Student: What is the starting design, and how does it sit on its target?

The target, a Fic/DOC family protein from Euryarchaeota: MLVPLIMYEKGLIGSPMFYISAYLEQNRPAYYERLLAVSRDRDWNGWIAFFLHAIEEQAGTNGQKAKAILDLYDEMKRTVPEATRSQYAIAAIDALFGAPIFSSAEFYERSAIPKVSGAKILKDLEGNDVVEILQRGAGRRASTYAFPRLLAITEGNRL

The starting design, an 87-residue minibinder: MDYDELTKRTNSLVDRFDKYLSKNPDQEEAREALLNVKDYLLEIKDYRDELEESKDDDNKGIIALFDKILLEAYLSIYLFVSFVFDN

The predicted pose of the binder on its target:
């Protein structure tokens, strides 16, 4: 069990902390009204309904993300082989979907692609706008890349 | 926690809370929301299981993304259920 770091209002919230933070920030007046209704009117039913609607909205958003990730994955299975013409195309796709921001070193490690071949693949993917370089490496520092379309899905354009 | 254990614990929490709501009949809106959460989680799980059963693809990265999404959903439900039943 996570002990929520009940950060702090005592009294009405004496149990482990609940953390649908984005929804609560967008609905702060309703959140505070529900807390007052518990204290003033013992309206636990209103609080439970409010919280379940928060969880429901998050689950729906997560469902939309999963569908979008699958659609992107299907597209990359066509785009990456064409962009790279590499025997390692499938391994590269798998490594790309491991994280939306990654170092070249992480890419080589996750994909198990030899470094020379992996560097060529990343160059081809950048040249075809599949990935974007965020910071070029220098000496011992690896380059940092983004997979912008995955980043947009996982970070969400939704508020 | 591995994926099978996560799934079992999630189902147990949902079932436990569904039983609680069925004993509190003026909670029908809350029960409907819980069922929608369950439906969304099952959809994500089905996508994830289909990917894992594929024999032609190396897809460990995308499976890891889905496992992360499912873990976040489990934690949200777990914290809520703990709040309800530990009070």
């Amino acid at each position: 069990m996570l002990v929520p770091l009940i950060m702090y209002e005592k009294g009405l919230i004496g149990s482990p902390m609940f953390y649908i933070s984005a929804y609560l920030e967008q609905n702060r007046p309703a959140y505070y009204e529900r807390l007052l209704a518990v204290s003033r009117d013992r309206d636990w039913n209103g609080w439970i309904a409010f919280f379940l609607h928060a969880i429901e909205e998050q689950a729906g958003t997560n469902g939309q993300k999963a569908k979008a990730i699958l659609d992107l994955y299907d597209e990359m299975k066509r785009t990456v082989p064409e962009a790279t013409r590499s025997q390692y195309a499938i391994a590269a796709i798998d490594a790309l979907f491991g994280a939306p921001i990654f170092s070249s070193a992480e890419f080589y490690e996750r994909s198990a692609i030899p470094k020379v071949s992996g560097a060529k693949i990343l160059k081809d993917l950048e040249g075809n706008d599949v990935v974007e370089i965020l910071q070029r490496g220098a000496g011992r520092r690896a380059s940092t890349y983004a997979f912008p379309r995955l980043l947009a899905i996982t970070e969400g354009n939704r508020l | 926690m591995d994926y099978d254990e996560l799934t079992k614990r999630t189902n147990s929490l949902v079932d436990r809370f569904d039983k609680y709501l069925s004993k509190n009949p003026d909670q029908e809106e809350a029960r409907e929301a819980l069922l929608n959460v369950k439906d969304y989680l099952l959809e994500i799980k089905d996508y994830r299981d289909e990917l894992e059963e594929s024999k032609d693809d190396d897809n460990k990265g995308i499976i890891a993304l889905f496992d992360k999404i499912l873990l976040e959903a489990y934690l949200s439900i777990y914290l809520f259920v703990s709040f309800v039943f530990d009070n």

Tutor: Its second and third helices lie along the target helix that includes I48, L52, I55 and A66, with the first helix contributing at one end. All structures and outcomes here are computed predictions, with no lab measurement behind them. Each variant changes binder residues and is compared with the best design so far.

Student: F17, in helix 1, rests on target L52, and A33, in helix 2, on target L52 and E56. Do F17K and A33V together help, hurt or make no difference?

Tutor: They are predicted to hurt. V33 adds target H53, but K17 has no stable contact. Losing the aromatic cover over a leucine may be the cost, though either change could contribute.

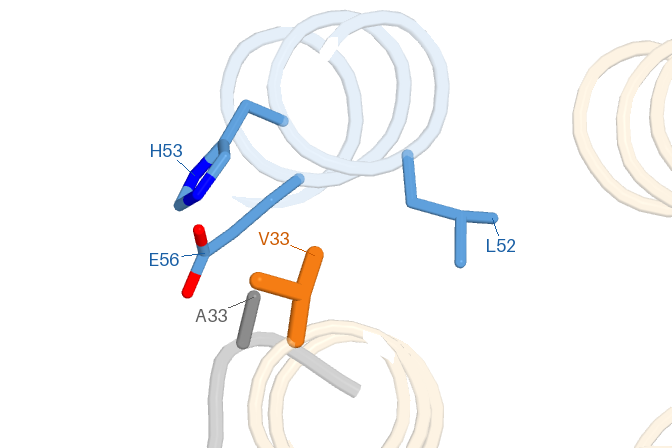
A33V beside target L52, H53 and E56, with the old side chain gray, the new one orange and target residues blue. Each close-up shows one of several predicted models, with close polar atoms joined by dashes; the text follows the consensus of the predictions, so the two can differ.

Student: Is complex formation favoured by F17N with D57E, at a loop position with no lasting target contact?

Tutor: It is predicted to be disfavoured. Neither new residue holds a contact. Both polar replacements for F17 give up target L52, suggesting that this spot needs a hydrophobic group, though neither appears alone.

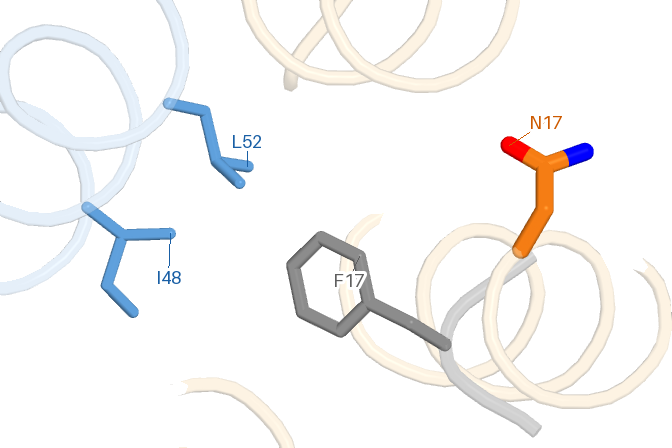
F17N with target I48 and L52.

Student: Loop residue Q27 hydrogen-bonds to target N45. Would you expect Q27G to destabilise the complex?

Tutor: No, predicted stability stays about the same. Glycine only grazes N45, so that bond seems dispensable. The starting design remains the reference.

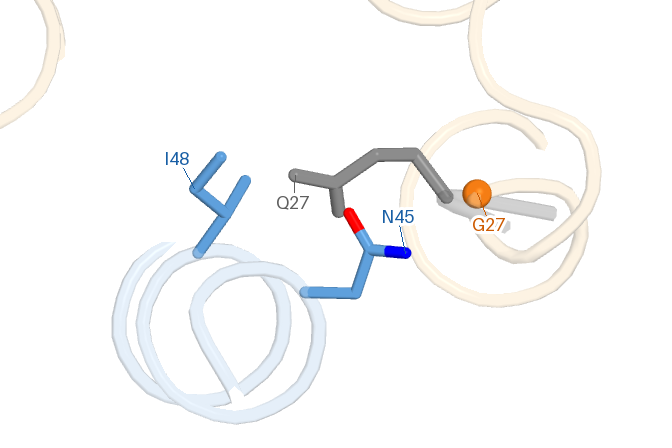
Q27G with target N45 and I48.

Student: A30 lies against target A49, while L75, in helix 3, has no regular contact. How do you rate A30V with L75F?

Tutor: Neutral, as modelled. V30 adds target L52 and F75 finds no partner, so the extra bulk seems merely tolerated.

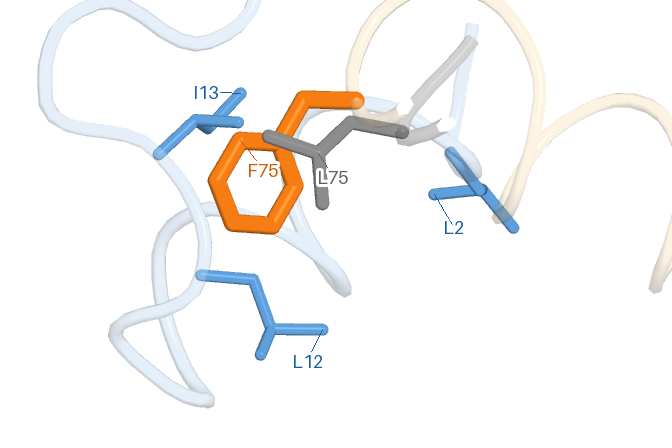
L75F with target L2, L12 and I13.

Student: L21, in helix 1, doesn't engage the target. Does L21I favour complex formation?

Tutor: Formation is predicted to be unaffected. Isoleucine makes no stable contact either, which probably explains it.

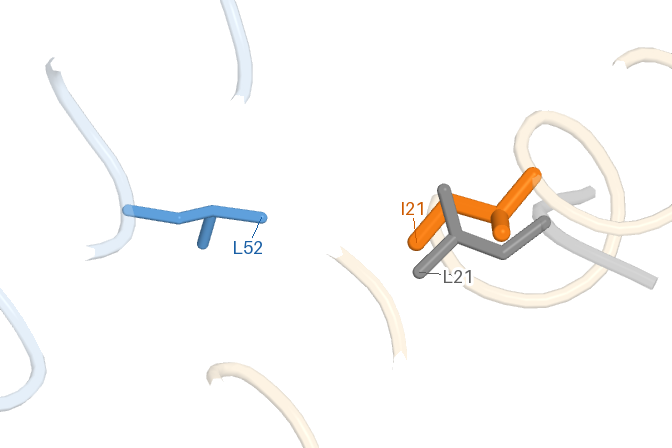
L21I with target L52.

Student: In helix 3, L65 touches target I69, F97 and L150, and F83 has no settled contact. Would L65M with F83Y destabilise the complex?

Tutor: No, stability likely stays the same. M65 trades target F97 for T154, and Y83 meets target W44 and W47. Methionine may simply do leucine's hydrophobic job, and the added aromatic contacts bring no net gain.

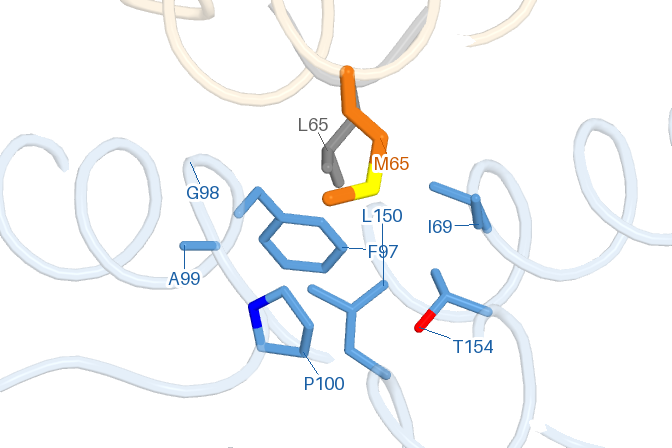
L65M with target I69, F97, L150, T154 and nearby residues.

Student: Loop residue D26 has no consistent contact. How does D26N rate?

Tutor: Neutral in the prediction. N26 just brushes target N45, so charge here seems to matter little.

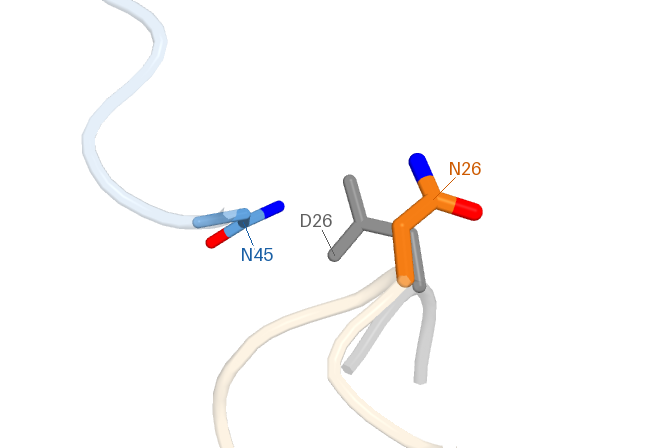
D26N with target N45.

Student: E29, in helix 2, hydrogen-bonds to target H53 and lies against it. Is formation favoured or disfavoured by E29Q?

Tutor: Neither, by the model. Q29 lets go of H53, suggesting another polar contact the interface can spare.

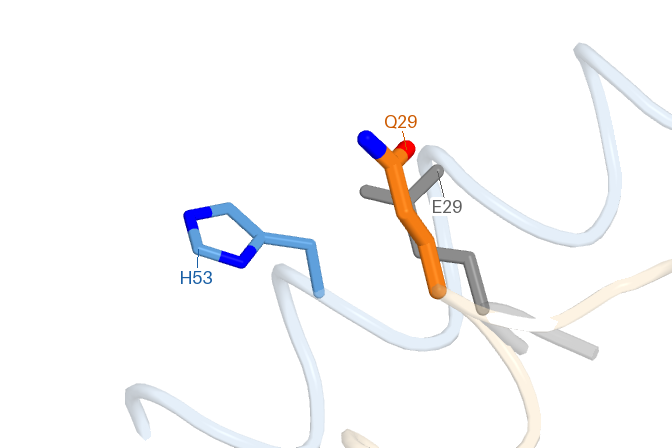
E29Q with target H53.

Student: Y40, in helix 2, covers target A59 and G60. F66, in helix 3, sits on target A66, I69 and L70. Would Y40F with F66R destabilise the complex?

Tutor: Yes, the predicted loss is large, and the model cannot place the binder with confidence. Y40F removes only a hydroxyl, whereas F66R puts a charge against a hydrophobic patch. Arginine is the likelier cause, but the pair can't be separated.

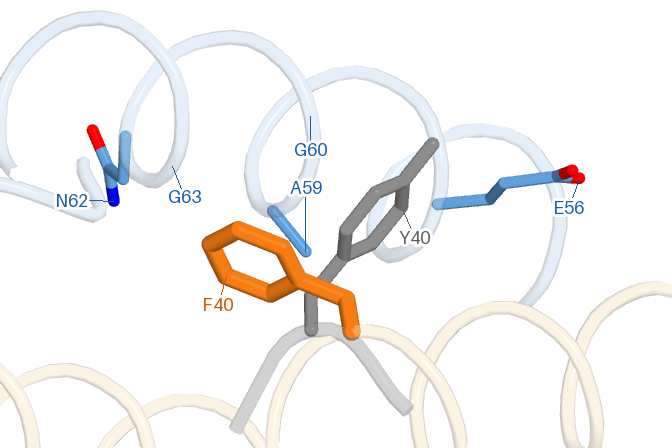
Y40F with target E56, A59, G60, N62 and G63.

Student: V37, in helix 2, contacts target I55, E56 and A59. How do you rate V37I?

Tutor: It is predicted to help, giving a new best design so far. I37 keeps target I55 and E56 but not A59, and binder I62 gains target F97. The extra carbon may fill the space beside I55 more snugly.

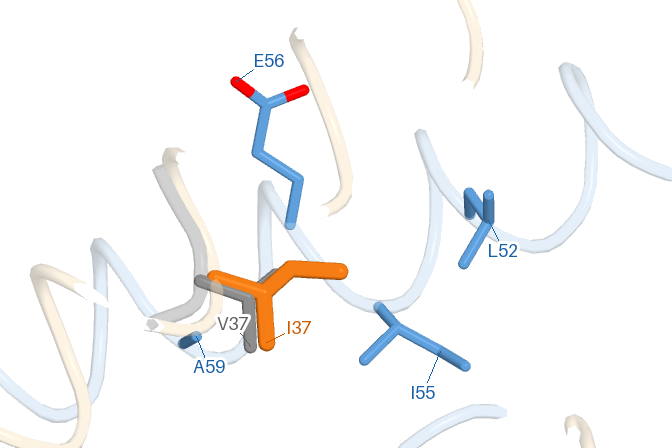
V37I with target L52, I55, E56 and A59.

Student: In helix 3, A73 has no steady partner, and F80 touches target I48, F51, L52 and I55. Do A73I and F80V together favour formation?

Tutor: Yes, the prediction favours them, and both join V37I. I73 reaches target A59 and N62, V80 keeps target F51 and I55, and binder F17 and Y20 pick up target I48. Adding bulk at one spot and trimming it at another may seat the helix better, but neither change can take the credit alone.

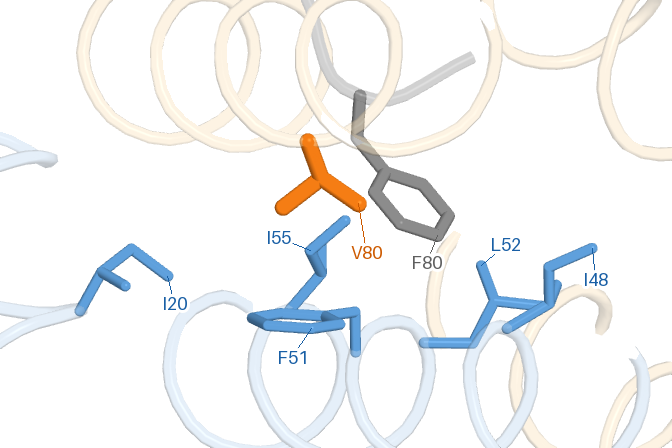
F80V with target I20, I48, F51, L52 and I55.

Student: Binder I69, in helix 3, rests on target N62, with a backbone hydrogen bond to it. Would I69L destabilise the complex?

Tutor: No, the complex is likely stabilised, and L69 is carried forward. It keeps those contacts and adds target K65 and A66. Leucine branches farther from the backbone, which may suit this surface, and it also favours helices.

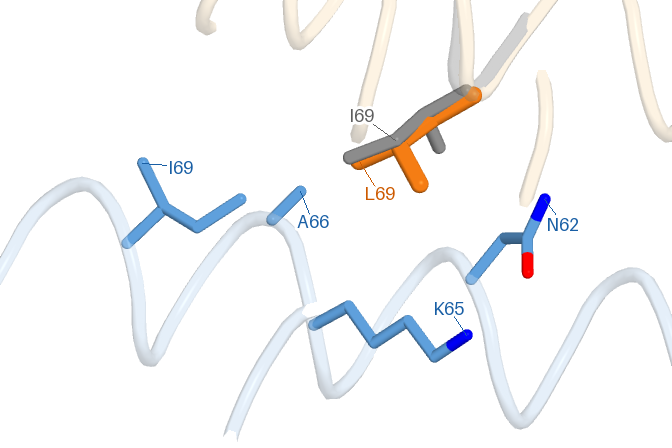
I69L with target N62, K65, A66 and I69.

Student: E29 still bonds to target H53, and S76, in helix 3, skims target P16, I55 and Q58. How does E29Q with S76R rate?

Tutor: It is predicted to hurt. Q29 again loses H53, while R76 presses on I55 and Q58, and binder F17 leaves target I55. E29Q alone was neutral earlier, so a bulky, charged arginine crowding the interface is the main suspect.

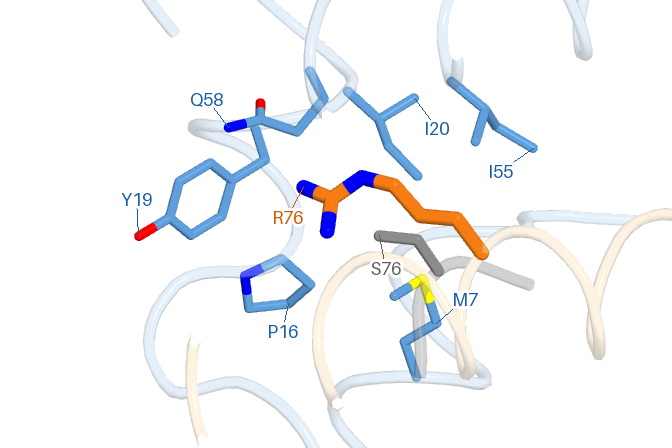
S76R with target M7, P16, Y19, I20, I55 and Q58.

Student: L79, in helix 3, now touches target I20. Is formation favoured by L79I?

Tutor: The model shows no real difference. I79 touches target M17 instead, apparently an even exchange of hydrophobic partners.

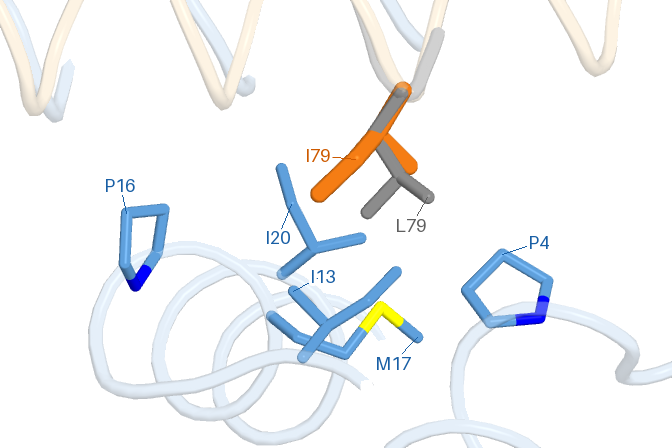
L79I with target P4, I13, P16, M17 and I20.

Student: A33 lies on target L52 and E56, and S76 makes only glancing contacts. Would A33I with S76P destabilise the complex?

Tutor: Yes, it likely would. I33 adds target H53 and P76 meets target M17 and I55, but binder F17 loses target L52 and I55. Proline may distort helix 3, or isoleucine may crowd its neighbours. Both larger residues at 33 fare worse, though always alongside another change.

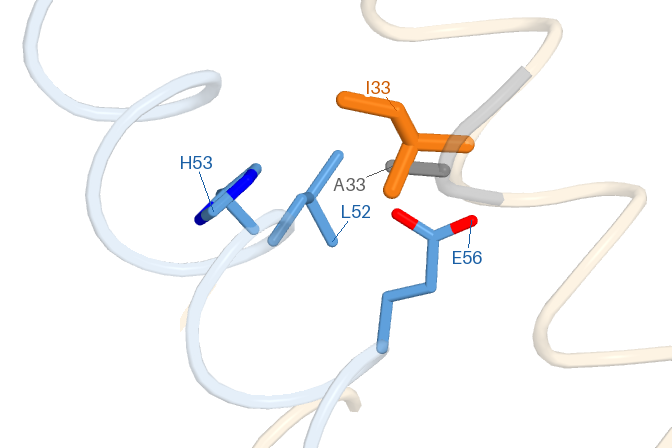
A33I with target L52, H53 and E56.

Student: Y20, in helix 1, hydrogen-bonds to target N45 and touches target I48. L69 contacts target N62, K65 and A66. How do you rate Y20T with L69F?

Tutor: The pair hurts in the prediction. T20 loses both partners, while F69 keeps leucine's and adds target I69. Threonine is probably too short, though the new ring could also be too bulky.

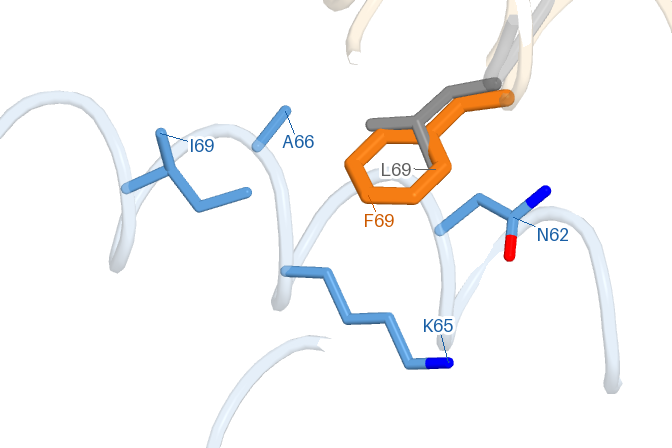
L69F with target N62, K65, A66 and I69.

Student: L75 now rests on target P16. Does L75I favour formation?

Tutor: Predicted formation is about the same. I75 keeps P16 and adds target I13, so either shape seems acceptable.

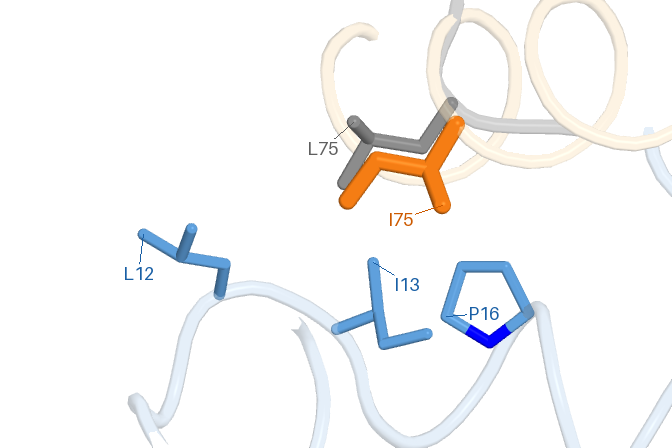
L75I with target L12, I13 and P16.

Student: Loop residue D58 sits near target D94, another negative charge. Would D58K destabilise the complex?

Tutor: No, stability likely stays the same. K58 lies against target I90, A91 and D94. Removing the like-charge pairing brings no clear gain, and the contacts don't explain why.

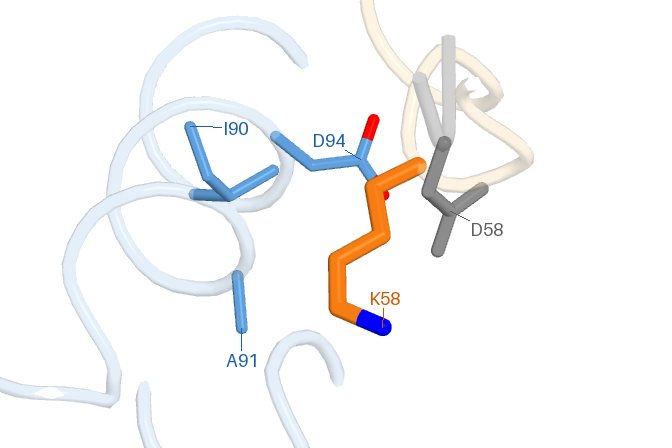
D58K with target I90, A91 and D94.

Student: Which design is best overall?

Tutor: The one carrying V37I, I69L, A73I and F80V, whose predicted interface is confident and far better than the starting one.

Its sequence: MDYDELTKRTNSLVDRFDKYLSKNPDQEEAREALLNIKDYLLEIKDYRDELEESKDDDNKGIIALFDKLLLEIYLSIYLVVSFVFDN

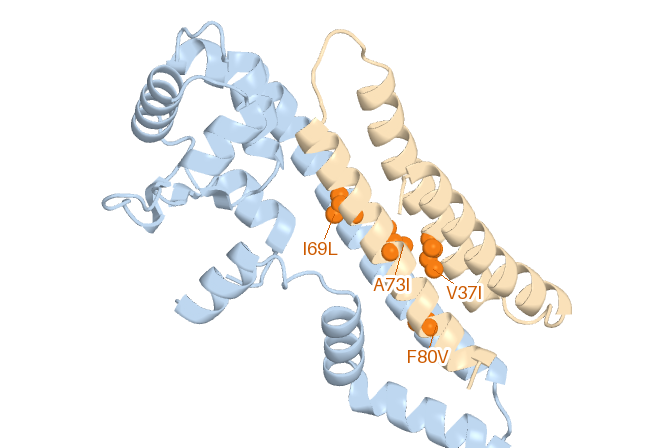
The final complex, with the target pale blue, the binder pale orange and side chains that differ from the start as orange spheres.

Student: So what does this target want from a binder?

Tutor: The predictions favour closely fitted hydrophobic side chains along the target helix from I48 to L70. On the binder, that means isoleucine at 37 against target I55, leucine at 69 against target N62, K65 and A66, and isoleucine at 73 paired with valine at 80.

They also favour keeping binder F17 over target L52, Y20 by target I48, and F66 on target A66, I69 and L70, with small residues at binder 33 and 76, although that evidence comes from paired changes. The hydrogen bonds from binder Q27 and E29 each look optional, and swaps at binder 26 and 58 matter little.

Avoid polar replacements at binder 17, a charge at 66, and arginine or proline at 76. Extra contacts alone are not enough: the predictions favour side chains whose size and shape suit the space.